Interviewer: What surface does the nanobody cover on this target, an HMA domain-containing protein from Pentapetalae? Here are the sequences.

Target: MANVVELKVGLHCDECIKKILRAIKKIEDIETYDIDKQLSKVTVTGNVTTEEVIKVIHKVGKQASNWGQQEPSADNCYSYSV

Starting nanobody: EVQLQASGGGLVQAGGSLRLSCAASGRTFSIKEMAWFRQAPGKEREFVTAIDVKYGLASYTDSVKGRFTISRDNAKNTVYLEMNSLKPEDTAVYYCATLLRGLGKKGYRESKFNYWGQGTQVTVSS

This is the structural model for those sequences.
């Protein structure tokens, strides 16, 4: 059963986005993905749940929330080591 | 429509190196990923490697990890495949291909790719 999962994720630089892409590509049941840096929005489709995708993103050190909830955790890209 | 031109193939001794190029033209703004496949005589075309053209995340089939490197030059709409430590079993026609959408881990099947280049022959002699 395919779902559309839409998340708000801090997407401030290409390295942050690359980490998130890598995490998403580890999920076997994802069929498609889209990343919108301007909206800080990650969309995936497949046999996955929102909670499942959030947990995978969290494992790589990034915050994510359901799209349309309160604002996401900011500045993960810039603040990770400085 | 996207046109793909692969080049750089040739004959090389085992242990040698080659660099393949795949240049894209046409409506290149629509390309999400570029990939290399290969087809040895009498075998099915198999996935070798892919790269996300915007963010640079590369994926490799297990048999080439550590030996092959895919890279991109977005100004030229070109991807490169640097092949090192070549083995006779790497002998094949190498094809480049494009995806117009992002696909998950198991999506690198031949049937999912939208545009294909002509192949370039790589021959590795023992």
């Amino acid at each position: 059963m395919a779902n559309v999962v839409e998340l708000k994720v801090g997407l401030h630089c290409d390295e942050c986005i690359k980490k998130i892409l890598r995490a998403i590509k580890k999920i076997e049941d994802i069929e498609t993905y889209d990343i919108d840096k301007q909206l800080s929005k990650v969309t995936v489709t497949g046999n996955v749940t929102t909670e499942e995708v959030i947990k995978v993103i969290h494992k790589v050190g990034k915050q994510a929330s359901n799209w349309g909830q309160q604002e996401p955790s900011a500045d993960n890209c810039y603040s990770y080591s400085v | 429509e996207v046109q793909l031109q692969a080049s750089g193939g040739g004959l090389v001794q085992a242990g040698g190196s080659l660099r393949l190029s795949c240049a894209a033209s046409g409506r290149t703004f629509s390309i999400k990923e570029m990939a290399w496949f290969r087809q040895a005589p009498g075998k099915e075309r198999e996935f070798v490697t892919a790269i996300d053209v915007k963010y640079g995340l590369a994926s490799y089939t297990d048999s080439v990890k550590g030996r092959f490197t895919i890279s991109r030059d977005n100004a030229k709409n070109t991807v490169y495949l640097e092949m090192n430590s070549l083995k006779p079993e790497d002998t094949a026609v190498y094809y480049c291909a494009t995806l117009l959408r992002g696909l998950g881990k198991k999506g690198y099947r031949e049937s999912k790719f939208n545009y294909w280049g002509q192949g370039t022959q790589v021959t590795v002699s023992s």

Designer: It covers one face of a helix, the loop after it and the neighbouring strand. The target's helix presents Asp14, Ile17, Lys18, Leu21, Arg22 and Lys25, mixing charged and hydrophobic side chains. The loop carries the acidic Glu28 and Asp29, and the strand includes Glu31, Thr32 and Tyr33. Numbering is sequential along each chain, with no antibody scheme applied. All the structures and outcomes here are model predictions, so experiments might show something different.

Interviewer: The starting nanobody is the first incumbent, the design each mutation is compared with. What happens with Glu33 to Asp, in CDR1?

Designer: Predicted affinity falls. The nanobody's Glu33 forms a salt bridge with the target's Lys25 and a hydrogen bond to the target's Tyr33. With Asp, the model finds no convincing placement for the nanobody. The charge is the same but the side chain is one carbon shorter, so reach probably matters.

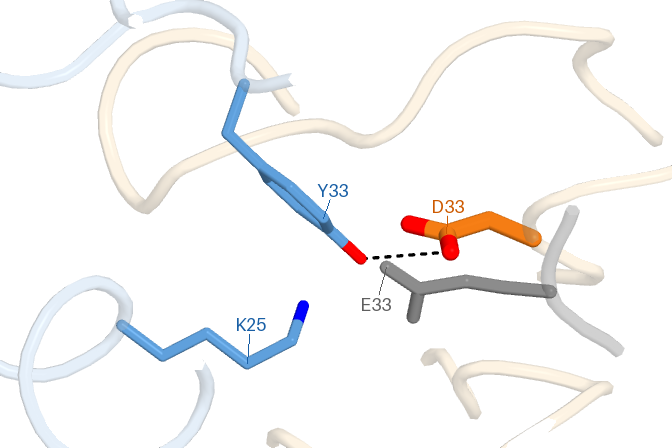
Glu33 to Asp beside the target's Lys25 and Tyr33, with the old side chain gray, the new one orange and target residues blue. Here and below, any dashes link polar atoms that lie close in one sampled model; the text counts only contacts that most of the models share.

Interviewer: And Tyr55 to Arg, in CDR2?

Designer: That variant is less likely to bind, by the model. Tyr55 rests against Asp14, Ile17 and Leu21 on the target's helix, whereas the Arg version has no reliable pose. Arg could in principle pair with Asp14, but a flexible, charged chain may be a poor substitute for a ring over two hydrophobic residues.

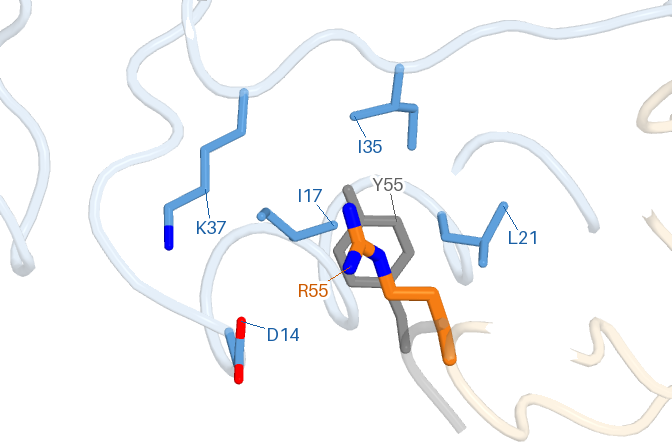
Tyr55 to Arg, with the target's Asp14, Ile17 and Leu21.

Interviewer: What about Ser59 to Gly, also in CDR2?

Designer: It lowers predicted affinity. Ser59 only grazes the target's Lys25, yet without it the model is unsure how the proteins meet. So faint a contact hardly explains that. Gly may loosen the nanobody's backbone here.

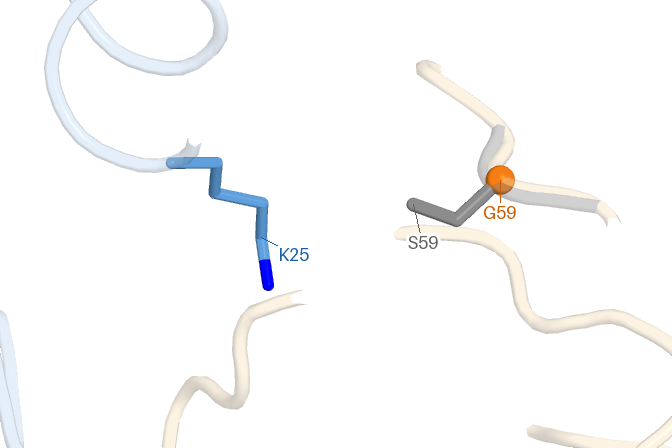
Ser59 to Gly, laid onto the incumbent's pose near the target's Lys25.

Interviewer: The next round takes Tyr55 to Asn.

Designer: By the model, binding becomes less likely, and no dependable arrangement emerges. Asn is uncharged, but it is small and polar, so it presumably cannot cover the target's Ile17 and Leu21 as the ring does.

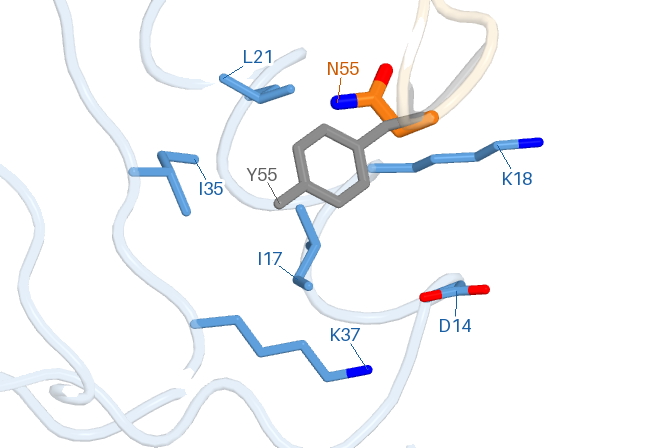
Tyr55 to Asn, with target residues including Asp14, Ile17, Lys18 and Leu21.

Interviewer: How does Glu33 to Arg fare?

Designer: Predicted affinity falls sharply, and the pose becomes uncertain. The acid that pairs with the target's Lys25 and bonds to its Tyr33 gives way to a positive group, which would be expected to repel the lysine. Together with the Asp result, this suggests that the position needs both negative charge and sufficient length.

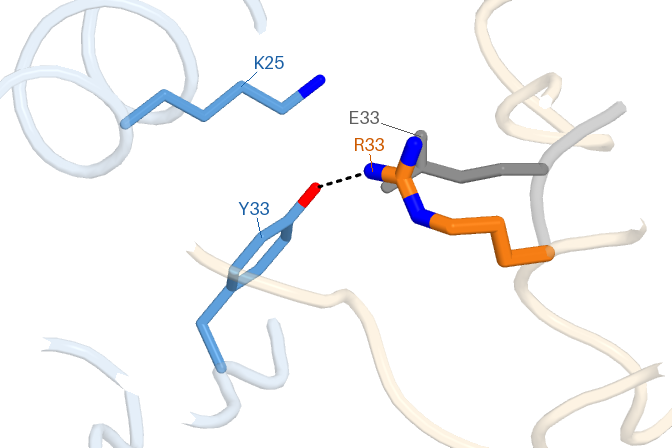
Glu33 to Arg, with the target's Lys25 and Tyr33.

Interviewer: In CDR3, what does Gly102 to Ser do?

Designer: The model makes it less likely to bind. Gly102 forms a backbone-to-backbone hydrogen bond with the target's Tyr33, and the Ser variant does not settle into a clear pose. Ser has the same backbone groups, so the difficulty may be crowding, or a backbone shape that Gly adopts more easily.

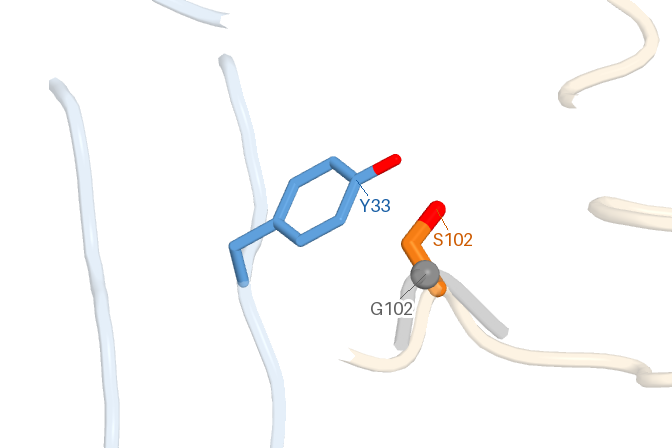
Gly102 to Ser, with the target's Tyr33.

Interviewer: And its neighbour, Leu103 to Asp?

Designer: Down goes the predicted affinity. Leu103 uses its backbone to hydrogen bond with the target's Lys25, and with Asp there is no trustworthy complex to inspect. That bond doesn't involve the side chain, so I can only infer that a short acid is unwelcome along this strand, close to the target's Glu31.

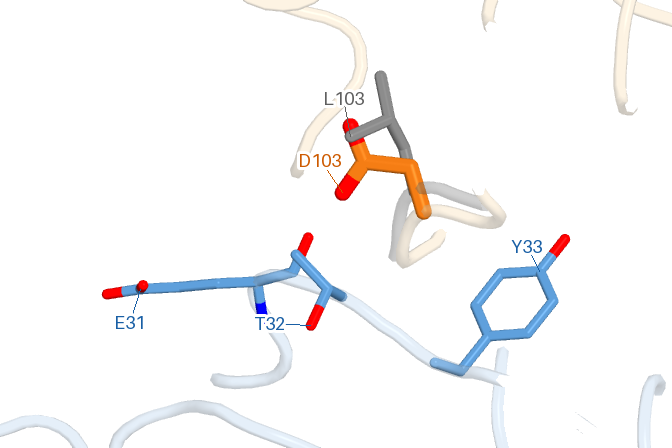
Leu103 to Asp, with the target's Glu31, Thr32 and Tyr33.

Interviewer: Further along CDR3, there is Tyr108 to Asp.

Designer: This one is far less likely to bind, by the model. Tyr108 hydrogen bonds to the target's Lys25, while the Asp variant cannot be placed with confidence. An acid near a lysine sounds attractive, but Asp is much shorter than Tyr. It probably falls short of Lys25 and leaves the ring's space empty.

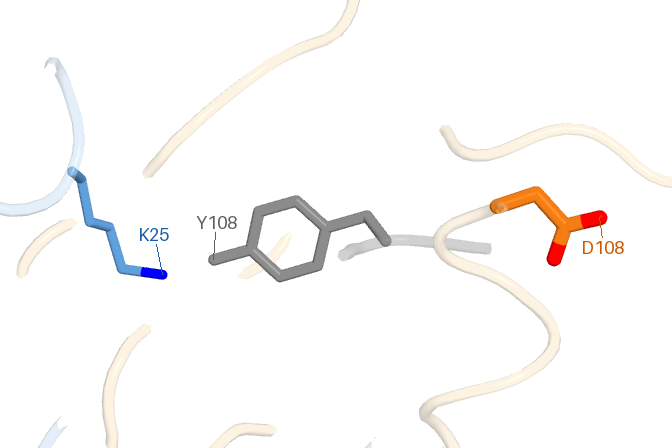
Tyr108 to Asp, laid onto the incumbent's pose near the target's Lys25.

Interviewer: What about Tyr108 to Phe?

Designer: Predicted affinity falls, though less than with Asp. Phe keeps the ring but lacks the hydroxyl for the bond to the target's Lys25, and again the pose is unresolved. The two results suggest that the hydroxyl is useful and that the ring helps too, perhaps by holding it in position.

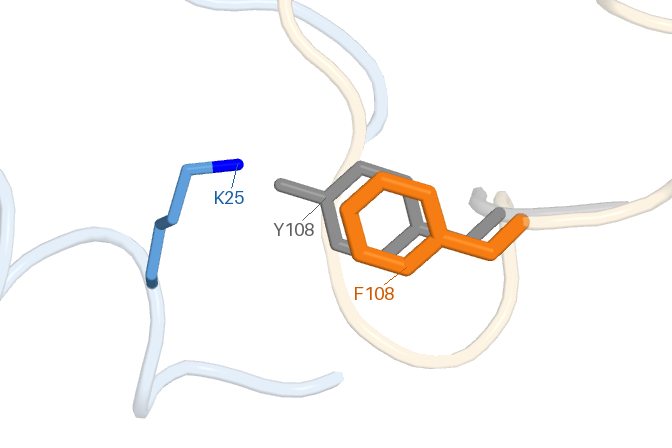
Tyr108 to Phe, laid onto the incumbent's pose near the target's Lys25.

Interviewer: Back in CDR2, how does Tyr55 to Asp come out?

Designer: There is a large fall in predicted affinity, with no credible pose. Like Asn, Asp gives up the ring that lies on the target's Ile17 and Leu21. It also brings a negative charge towards the target's Asp14, which may be why it fares worse than Asn.

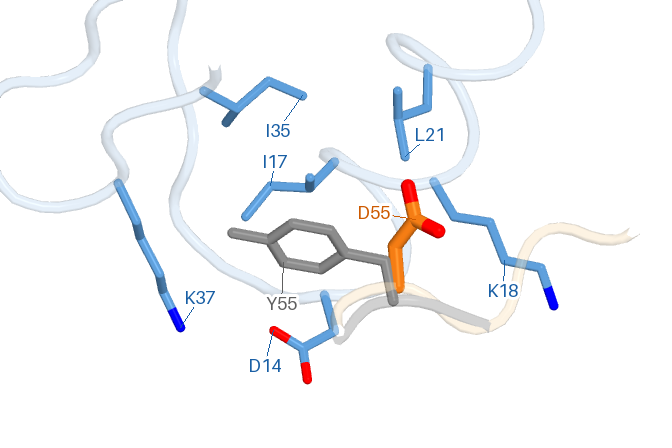
Tyr55 to Asp, laid onto the incumbent's pose, with target residues including Asp14, Ile17 and Leu21.

Interviewer: Then Lys106 to Arg, in CDR3?

Designer: Predicted affinity is essentially unchanged. Lys106 leans on the target's Glu28 and forms a salt bridge with its Asp29. Arg still leans on Glu28 but makes its salt bridge there instead. One ion pair replaces another, which looks like an even trade, and the starting design remains the incumbent.

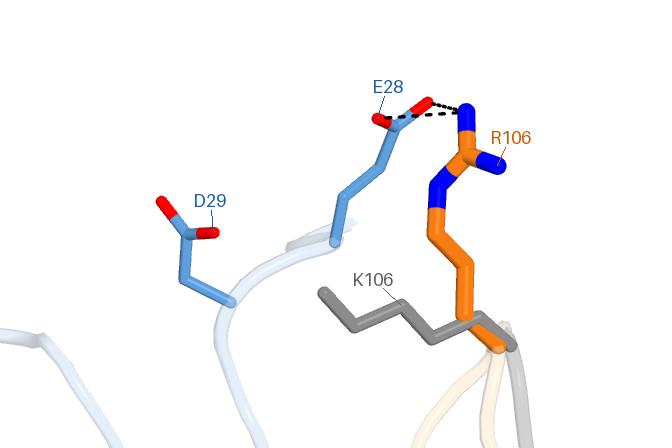
Lys106 to Arg, with the target's Glu28 and Asp29.

Interviewer: What happens with Asp52 to Glu, in CDR2?

Designer: Predicted affinity rises. Asp52 touches the target's Leu21 and hydrogen bonds to its Tyr33. Glu keeps the Leu21 contact and loses that bond, while the nanobody's Glu33 now packs against the target's Tyr33. The longer side chain may let its neighbours settle better, though the contacts only partly account for the gain. This variant becomes the incumbent.

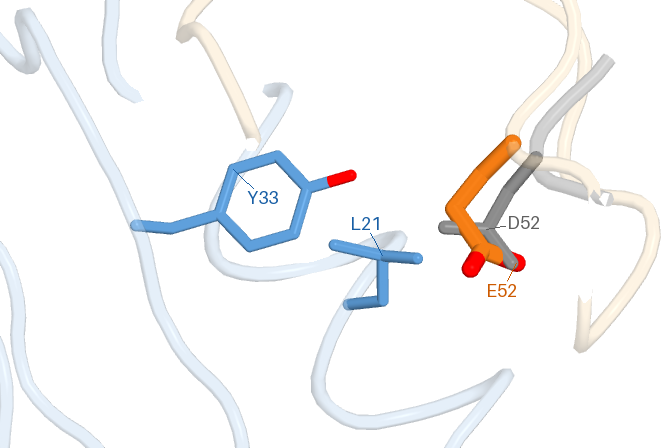
Asp52 to Glu, with the target's Leu21 and Tyr33.

Interviewer: With Glu52 in place, what about Tyr55 to Glu?

Designer: It is less likely to bind, by the model. In this incumbent, Tyr55 lies against the target's Asp14 and Ile17. Glu reaches Ile17, Lys18 and Leu21, but puts its negative charge close to Asp14. That repulsion and the missing ring probably outweigh the new contacts, so Tyr stays.

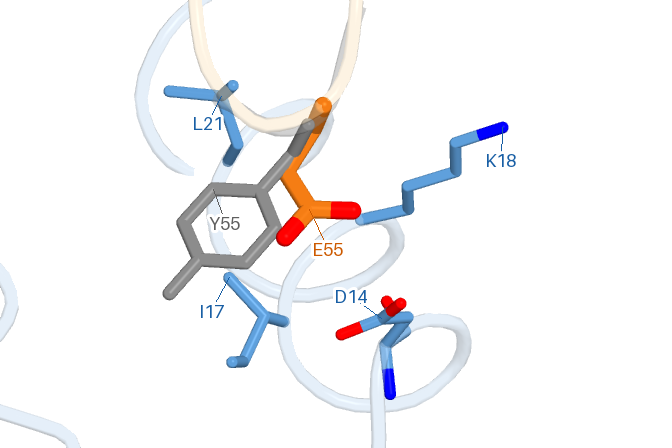
Tyr55 to Glu, with the target's Asp14, Ile17, Lys18 and Leu21.

Interviewer: And Gly56 to Ser, next door?

Designer: Predicted affinity drops. Gly56 just brushes the target's Lys18, and Ser makes no lasting contact. Elsewhere, the nanobody's Lys105 gains contacts with the target's Lys25, Lys26 and Glu28, while its Glu33 stops packing against the target's Tyr33. Changes that distant suggest the nanobody shifts, perhaps because the CDR2 turn prefers Gly.

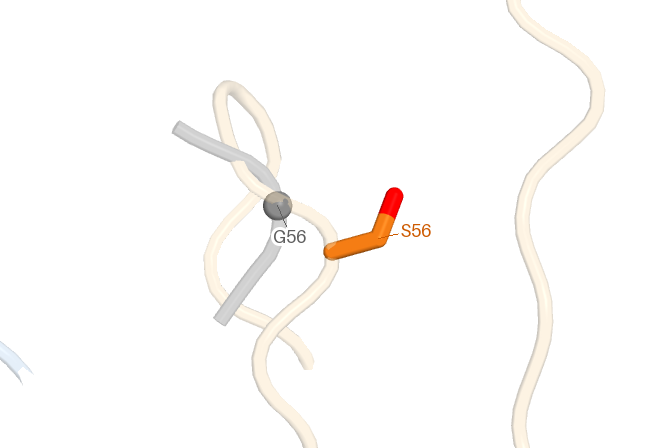
Gly56 to Ser, with no target residue close enough to be drawn.

Interviewer: How does Lys106 to Arg fare on the Glu52 incumbent?

Designer: Here it makes binding more likely, by the model. Both Lys and Arg rest against the target's Glu28, so the contacts don't explain the improvement. Arg's broad, positive tip is a reasonable match for an acidic loop, but the same mutation is neutral in the starting design, so its benefit seems to depend on context. Arg106 joins Glu52 in the incumbent.

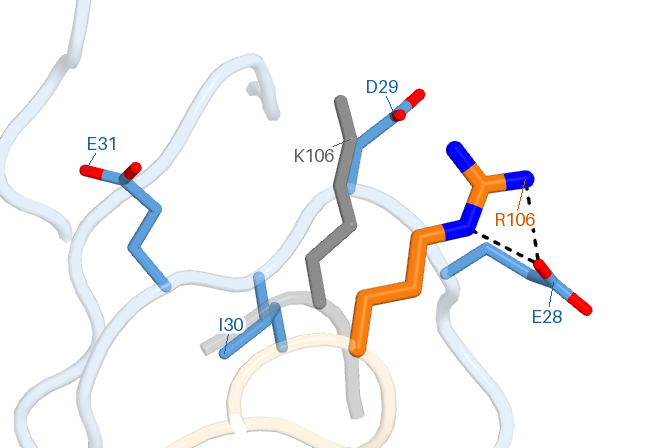
Lys106 to Arg, with the target's Glu28, Asp29, Ile30 and Glu31.

Interviewer: What does Leu103 to Phe do?

Designer: It raises predicted affinity. The backbone hydrogen bond to the target's Lys25 survives, and the ring adds packing against the target's Thr32. Given the loss with Asp, this position appears to suit a large, nonpolar side chain lying along the strand. Phe103 is carried forward.

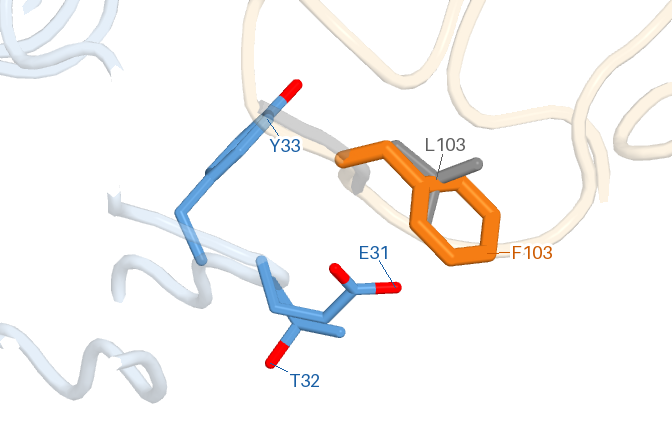
Leu103 to Phe, with the target's Glu31, Thr32 and Tyr33.

Interviewer: And Lys105 to Arg, also in CDR3?

Designer: The model rates binding about as likely as before. Lys105 packs against the target's Glu28 and forms a salt bridge with it. Arg keeps the packing but exchanges the bridge for a hydrogen bond to the backbone of the target's Lys26. The changes seem to cancel, and the incumbent keeps Lys.

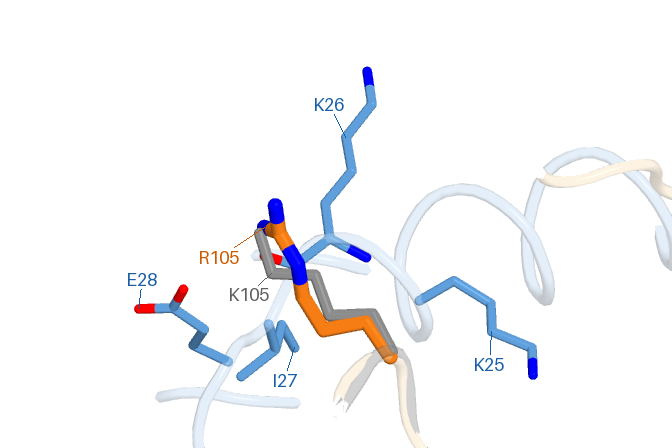
Lys105 to Arg, with the target's Lys25, Lys26, Ile27 and Glu28.

Interviewer: Which design is best overall?

Designer: The one combining Asp52 to Glu, Lys106 to Arg and Leu103 to Phe. By the model it is far more likely to bind than the starting nanobody, although confidence in its interface is only moderate.

Final nanobody: EVQLQASGGGLVQAGGSLRLSCAASGRTFSIKEMAWFRQAPGKEREFVTAIEVKYGLASYTDSVKGRFTISRDNAKNTVYLEMNSLKPEDTAVYYCATLLRGFGKRGYRESKFNYWGQGTQVTVSS

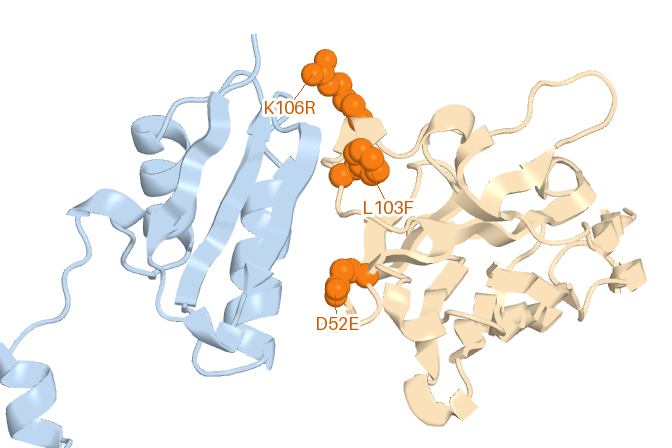
The whole final complex, with the target pale blue, the nanobody pale orange and the side chains that differ from the start as orange spheres.

Interviewer: So what does this target want from a binder?

Designer: The predictions favor surrounding the target's Lys25 with a full-length acid at nanobody position 33, the hydroxyl of Tyr108 and the backbone of residue 103. Over the helix, they favor Tyr55 against the target's Asp14 and Ile17, and Glu52 against its Leu21. The nanobody's Leu57 also covers the helix, though no round tests it.

Along the strand, the nanobody's Gly102 and Gly104 make backbone bonds to the target's Tyr33 and Glu31, and Phe103 supplies nonpolar bulk against Thr32. The target's acids are met by positive side chains: in the final model, the nanobody's Lys105 pairs with Glu28, Arg106 with Asp29 and Lys32 with Asp34.

The predictions argue against shortening Glu33 or reversing its charge, replacing either Tyr55 or Tyr108, and putting Asp at position 103. They also favor keeping Gly56, Ser59 and Gly102, small residues that may matter for the nanobody's backbone shape.